Antibody mutations against the DNA mismatch repair protein Vsr

The starting design is an antibody Fv placed against Vsr from Actinomycetes. Every structure and outcome here is computed, so read each effect on binding as a prediction.

Target: MQANRSRDTKPELALRRAVHARGLRYRVATRPLPALRRTADLVFPRQKVAVFLDGCFWHGCPEHHTKAARNSEYWKAKVRRNRERDVDTTERLTGEGWVVIRFWEHEDPLAAALIVERAVKDRNASR

Starting design: VH: EVQLVESGGGLIQPGGSLRLSCAASGLNVSNSKMSWVRQAPGKGLEWVSVIYTGSVTFYADSVKGRFTISRDNSKNTLYLQMNSLRAEDTAVYYCARIQRGLPSWGQGTLVTVSS VL: DIQMTQSPSSLSASVGDRVTITCQASQDIYFRVNWYQQKPGKAPKLLIYDTFLDATGVPSRFSGSGSGTDFTFTISSLQPEDIATYYCQQDAQIIPTFGQGTRLEIK

Co-folded model of the target and the binder:
Amino acid sequence: MQANRSRDTKPELALRRAVHARGLRYRVATRPLPALRRTADLVFPRQKVAVFLDGCFWHGCPEHHTKAARNSEYWKAKVRRNRERDVDTTERLTGEGWVVIRFWEHEDPLAAALIVERAVKDRNASR
Amino acid sequence: EVQLVESGGGLIQPGGSLRLSCAASGLNVSNSKMSWVRQAPGKGLEWVSVIYTGSVTFYADSVKGRFTISRDNSKNTLYLQMNSLRAEDTAVYYCARIQRGLPSWGQGTLVTVSS
Amino acid sequence: DIQMTQSPSSLSASVGDRVTITCQASQDIYFRVNWYQQKPGKAPKLLIYDTFLDATGVPSRFSGSGSGTDFTFTISSLQPEDIATYYCQQDAQIIPTFGQGTRLEIK
């Protein structure tokens, strides 16, 4: 089962704080393309930068992974479906001129925020 | 479909410099997480450097201060500038997009550092 | 950086044998392990990603399992064309790292 990507999760808050600390203004939990029912965690509409924070469907609980292992084909199918959807989302957004940045929820939010800041500033400079 | 073609390898003396190039087609270097990965003769794969969107770069400790990853978006080309080369830098250098289930690798270019 | 330790460093097996290669990470990497096959003179080819997902076109005899720090790659019935070196690679952090490789030979 993919991790719940509702607003205000600990990893989401950490990334938002790190990006905010670098002086960037963004929209949260927004569809980069209104007609595409795919929500990005951070959106910079003018720069066309979309940031996704991807949950590890096993995240935050190593002790609970043993139950999923007993049903491995079910979990394999869920993980494959989520990965395919993420690839499709990236391809569709990129095709519409968006820069798509994806991080795992367990990645360092300070390093992630640096990457986001540079991407946004590059889009401003290239016009 | 995706093609990555490395060039610029060759024989060089210790202390010398080389610039590797990776011409890409089927992907946009400016929007991709691009890496250099090397493999010394008879040895395993060693990550060297990565460049992200926004030109944020990271390097392996063994090459920091000597190697610089960069790209030219107008030519859709990735570069690795290698300075102060050492014998232990001898390897095949691969250009790669190491990305979540969709990796693309070039065929590699050989760099030999010997006197 | 996350260290990836593969075992064994080499092995020899017969066609039809079940082959198992293990990889241990120096810290929790969840399910973020990829497995590559590399034949002499060729670039690495992805076989398995996210521990157990098959890359496109990969034969069903290749599989992966594990979680946390301990991961296993399995060839259920070894074929002659599986002579290669196999690498695990973590995708849990911004800086990826590889295991040292396992050279597989056919008896």
């Amino acid at each position: 089962m993919q991790a719940n990507r509702s607003r205000d999760t600990k990893p989401e808050l950490a990334l938002r704080r790190a990006v905010h600390a670098r002086g960037l203004r963004y929209r949260v939990a927004t569809r980069p393309l209104p007609a595409l029912r795919r929500t990005a965690d951070l959106v910079f509409p003018r720069q066309k930068v979309a940031v996704f924070l991807d949950g590890c469907f096993w995240h935050g609980c190593p002790e609970h992974h043993t139950k999923a292992a007993r049903n491995s084909e079910y979990w394999k199918a869920k993980v494959r479906r989520n990965r395919e959807r993420d690839v499709d989302t990236t391809e569709r957004l990129t095709g519409e001129g968006w820069v798509v940045i994806r991080f795992w929820e367990h990645e360092d939010p300070l390093a992630a925020a640096l990457i986001v800041e540079r991407a946004v500033k590059d889009r401003n400079a290239s016009r | 479909e995706v093609q990555l073609v490395e060039s610029g390898g060759g024989l060089i003396q210790p202390g010398g410099s080389l610039r590797l190039s990776c011409a890409a087609s089927g992907l946009n270097v400016s929007n991709s997480k691009m890496s250099w990965v090397r493999q010394a003769p008879g040895k395993g794969l060693e990550w060297v450097s990565v460049i992200y969107t926004g030109s944020v770069t990271f390097y392996a400790d063994s090459v920091k201060g000597r190697f610089t990853i960069s790209r030219d978006n107008s030519k859709n080309t990735l570069y690795l500038q290698m300075n102060s080369l050492r014998a232990e830098d001898t390897a095949v250098y691969y250009c790669a997009r190491i990305q979540r289930g969709l990796p693309s690798w070039g065929q590699g270019t050989l760099v030999t550092v010997s006197s | 950086d996350i260290q990836m330790t593969q075992s064994p460093s080499s092995l020899s097996a017969s066609v039809g044998d079940r082959v198992t290669i293990t990889c241990q990470a120096s810290q929790d990497i969840y399910f973020r392990v990829n497995w590559y096959q590399q034949k002499p003179g060729k670039a690495p080819k992805l076989l398995i990603y996210d521990t157990f997902l098959d890359a496109t076109g990969v034969p069903s005899r290749f599989s992966g399992s594990g979680s946390g720090t301990d991961f296993t790659f399995t060839i259920s019935s070894l074929q002659p064309e599986d002579i290669a070196t196999y690498y695990c690679q973590q995708d849990a952090q911004i800086i990826p790292t590889f295991g040292q490789g396992t050279r597989l030979e056919i008896k």

Numbering runs sequentially along each chain. Heavy-chain CDR-H2 rests on target V99 and the helix bearing I115, while heavy-chain R100 forms a salt bridge with target D54. The light chain covers target W104, H106 and the helix from K76 to R83. This design is the first baseline, the best so far, against which a mutant is compared.

1. What follows from light-chain F to Y at position 31 and F to W at 52? F31 lies against target W58, and F52 against K76 and V79. Prediction: the mutant ranks worse. No reliable pose emerges; one or both larger rings may fit poorly.

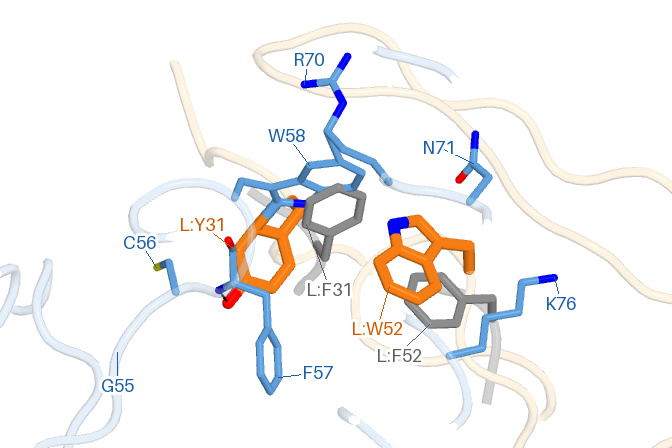
Light-chain F to Y at 31 and F to W at 52 near target W58 and K76, with old side chains gray, new ones orange and target residues blue. Each close-up shows one of several predicted models, with close polar atoms joined by dashes; the description keeps to bonds found in a majority of the models.

2. How do light-chain R to K at position 32 and L to F at 53 fare? R32 touches target W104, close to the like-charged R83, and L53 touches R80. Prediction: the ranking is about the same, so the baseline stays. K32 retains the likely repulsion. The pose shifts, and F53 reaches target K76 and V79 while light-chain F52 loses V79.

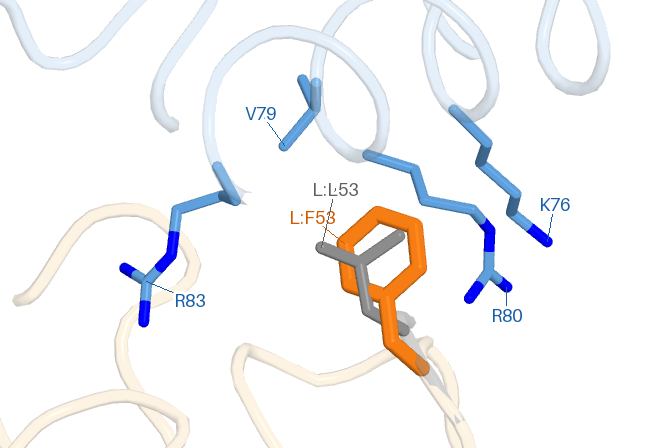
Light-chain L to F at 53, with target K76, V79, R80 and R83.

3. What about heavy-chain N to I at position 31 and T to P at 53? N31 grazes target T94 and V99, while T53 contacts V99 and A119. Prediction: this ranks better and becomes the baseline. I31 packs against target T94 and V99, and P53 keeps V99. Nonpolar side chains plausibly suit this patch, though neither mutation is tested alone.

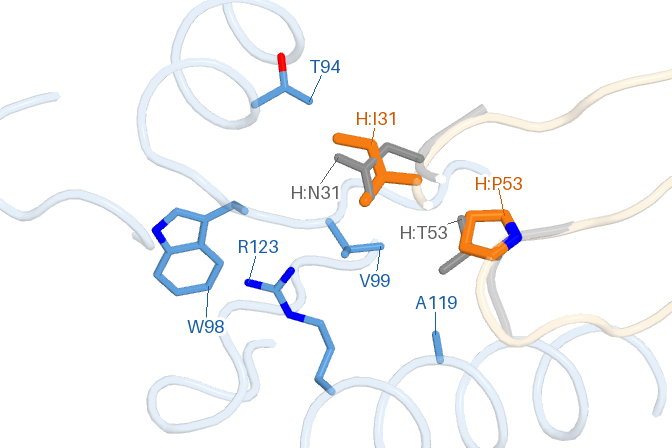
Heavy-chain N to I at 31 and T to P at 53, with target T94, V99 and A119.

4. What happens with heavy-chain G to N at position 54 and light-chain R to M at 32? G54 skims target R118, A119 and D122; R32 sits on W104. Prediction: the mutant ranks far worse. Its placement is uncertain. Position 54 may need glycine's small size or backbone freedom, but M32 could also contribute.

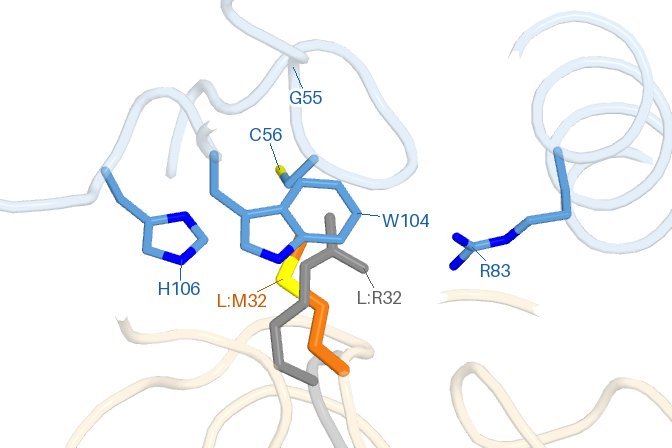
Light-chain R to M at 32, with target R83, W104 and H106.

5. How does the design respond to light-chain Y to W at position 30 and L to F at 53? Y30 leans on target H106, and L53 on R80 and R83. Prediction: it ranks worse. W30 adds a hydrogen bond to target H59, but F53 again takes V79 from light-chain F52. Heavy-chain R100 also nears target R83 and R102, and that repulsion may outweigh the gain.

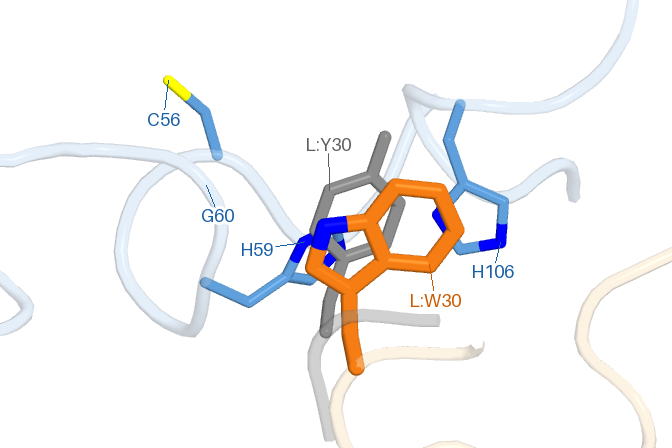
Light-chain Y to W at 30, with target H59 and H106.

6. What comes of light-chain Y to R at position 30, L to H at 53 and D to H at 91? Y30 meets target H106, L53 meets R80 and R83, and D91 brushes W104. Prediction: a far worse ranking, without a dependable pose. Adding a positive charge and removing a negative one may be unfavorable near this arginine-rich surface.

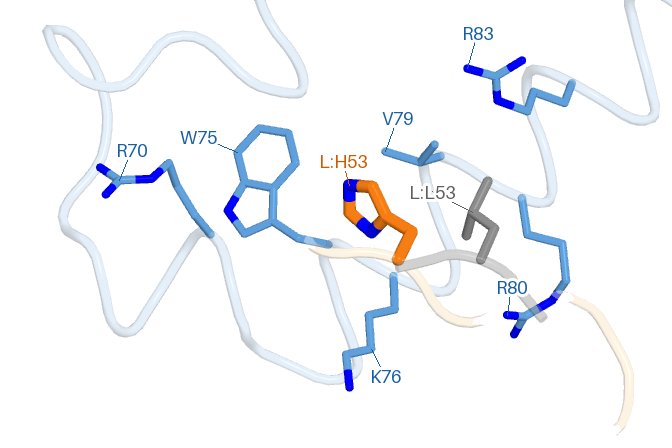
Light-chain L to H at 53, with target V79, R80 and R83.

7. Where do heavy-chain P to L at position 53 and light-chain R to G at 32 lead? P53 rests on target V99, and R32 on W104. Prediction: this pair ranks far worse. The complex is unresolved. Losing proline's rigidity, or the side chain covering W104, could be responsible.

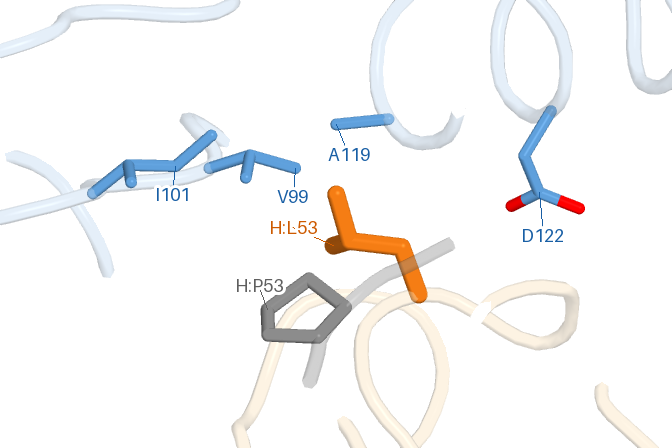
Heavy-chain P to L at 53, with target V99, I101, A119 and D122.

8. And heavy-chain P to L at position 53 with light-chain Y to L at 30? The old residues touch target V99 and H106, respectively. Prediction: the mutant ranks far worse, with no trustworthy pose. The repeat casts suspicion on leucine at heavy-chain 53, though each mutant carries a second change.

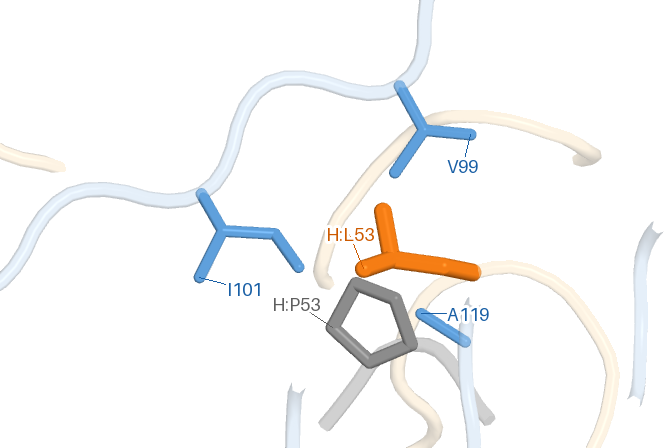
Heavy-chain P to L at 53, with target V99, I101 and A119.

9. What is the effect of heavy-chain G to S at position 54 and light-chain L to T at 53? G54 lies just beside target R118, A119 and D122, while L53 contacts R80 and R83. Prediction: the design ranks far worse and cannot be placed reliably. Even serine may crowd the helix, or the shorter threonine may cover the arginines poorly.

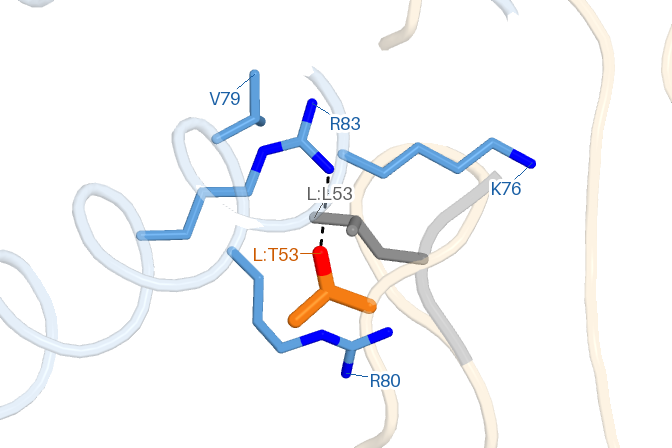
Light-chain L to T at 53, with target R80 and R83.

10. How do light-chain F to D at position 31 and R to L at 32 compare? In the baseline, F31 only grazes target C56, and R32 touches W104 near R83. Prediction: the mutant ranks better and is the new baseline. D31 forms a salt bridge with target R83 and a hydrogen bond with W58, while L32 keeps W104. Together they probably replace repulsion with attraction.

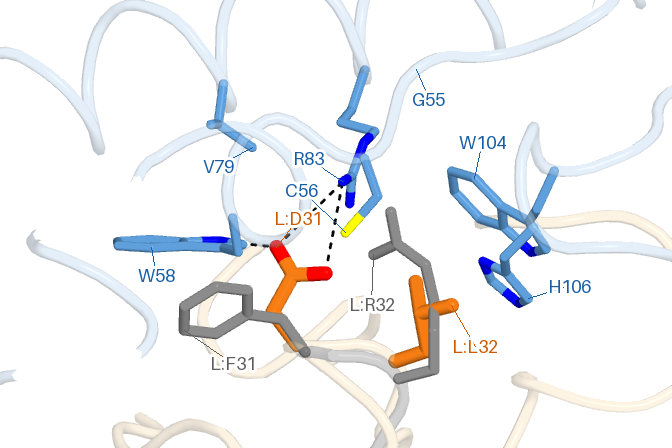
Light-chain F to D at 31 and R to L at 32, with target W58, R83 and W104.

11. What about light-chain L to H at position 32, A to S at 92 and Q to G at 93? L32 covers target W104, A92 makes a backbone hydrogen bond with H106, and Q93 has no lasting contact. Prediction: this ranks better, and all three carry forward. H32 stays on target W104 and hydrogen-bonds to H106, while S92 and G93 make only glancing contact. Histidine's polar ring may help, but its contribution is not isolated.

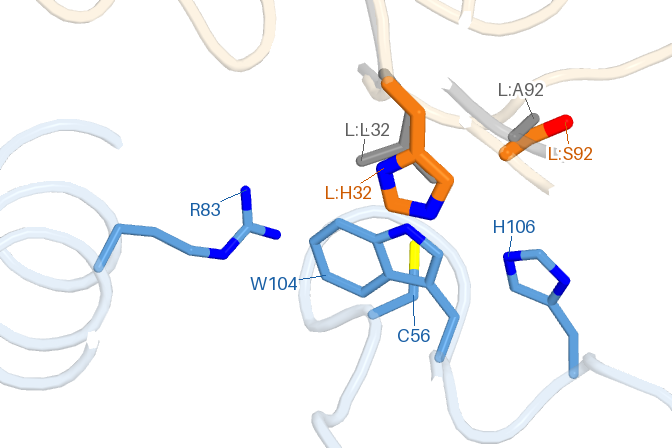
Light-chain L to H at 32 and A to S at 92, with target W104 and H106.

12. What do heavy-chain G to R at position 101 and light-chain D to L at 54 bring? The glycine brushes target V87, and the aspartate brushes R80. Prediction: the result ranks worse. R101 gains a salt bridge with target E84, and L54 a backbone hydrogen bond with R80. However, heavy-chain Q99 loses target T90 and E91, perhaps because arginine disturbs CDR-H3.

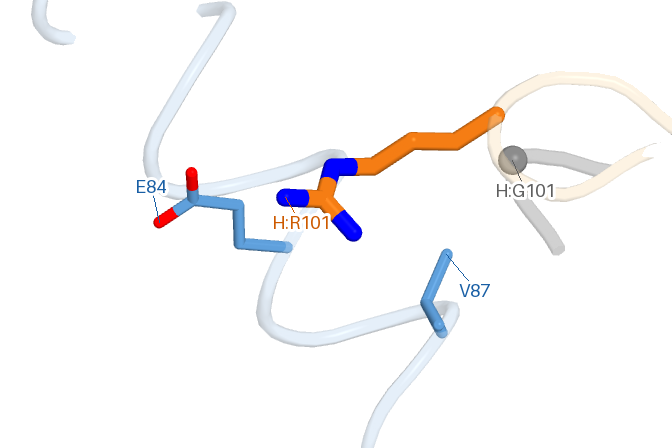
Heavy-chain G to R at 101, with target E84 and V87.

13. What happens with heavy-chain R to K at positions 97 and 100, plus light-chain D to Y at 31? R97 grazes target E91, R100 engages target D54 and W104, and D31 pairs with R83. Prediction: the mutant ranks far worse. K100 keeps both partners, but K97 has no stable contact and Y31 trades the salt bridge for packing on target C56. That lost charge pair likely matters, as may heavy-chain Q99 leaving target T90 and E91.

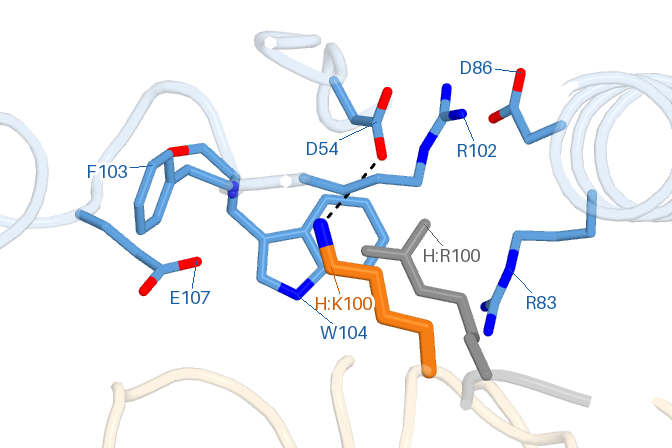
Heavy-chain R to K at 100, with target D54, R102 and W104.

14. How do heavy-chain I to Q at position 31 and light-chain I to N at 94 fare? I31 contacts target T94, G97 and V99, while I94 skims E107 and A111. Prediction: the ranking is about level, and the baseline stays. Q31 hydrogen-bonds to the backbone of target T94 and W98, possibly offsetting lost packing. N94 remains peripheral.

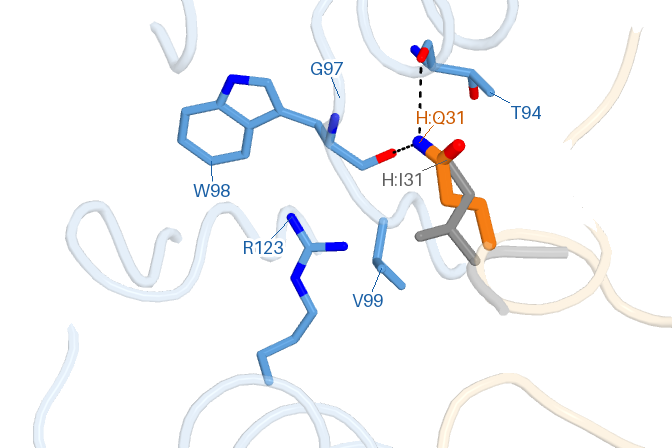
Heavy-chain I to Q at 31, with target T94, G97, W98 and V99.

The best design is mutant 11, which ranks far better than the start and has a confidently predicted interface. It carries heavy-chain I31 and P53 with light-chain D31, H32, S92 and G93.

Final design: VH: EVQLVESGGGLIQPGGSLRLSCAASGLNVSISKMSWVRQAPGKGLEWVSVIYPGSVTFYADSVKGRFTISRDNSKNTLYLQMNSLRAEDTAVYYCARIQRGLPSWGQGTLVTVSS VL: DIQMTQSPSSLSASVGDRVTITCQASQDIYDHVNWYQQKPGKAPKLLIYDTFLDATGVPSRFSGSGSGTDFTFTISSLQPEDIATYYCQQDSGIIPTFGQGTRLEIK

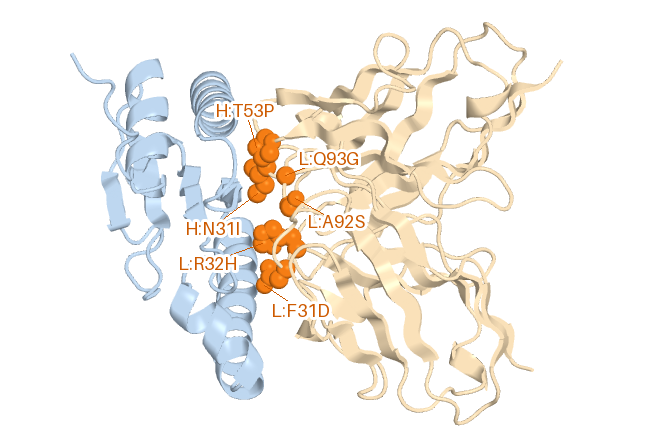
The final complex, with the target pale blue, the binder pale orange and side chains that differ from the start as orange spheres.

Against this target, the predictions favor acidic residues at light-chain 31 and 50 facing target R83, and a residue at light-chain 32 that covers W104 without a fixed positive charge, ideally reaching H106. They favor keeping light-chain Y30 on target H59 and H106, with F52 and L53 along the K76 to R83 helix.

In the heavy chain, the favored models pair R100 with target D54, hydrogen-bond Q99 to E91, and rest Y52 and V56 on I115. Nonpolar I31 and P53 cover target V99, though glutamine appears acceptable at 31.

With the caution that mutations always come in groups here, the predictions disfavor replacing heavy-chain G54, leucine at heavy-chain 53, tyrosine at light-chain 31, and new contacts that cost established ones.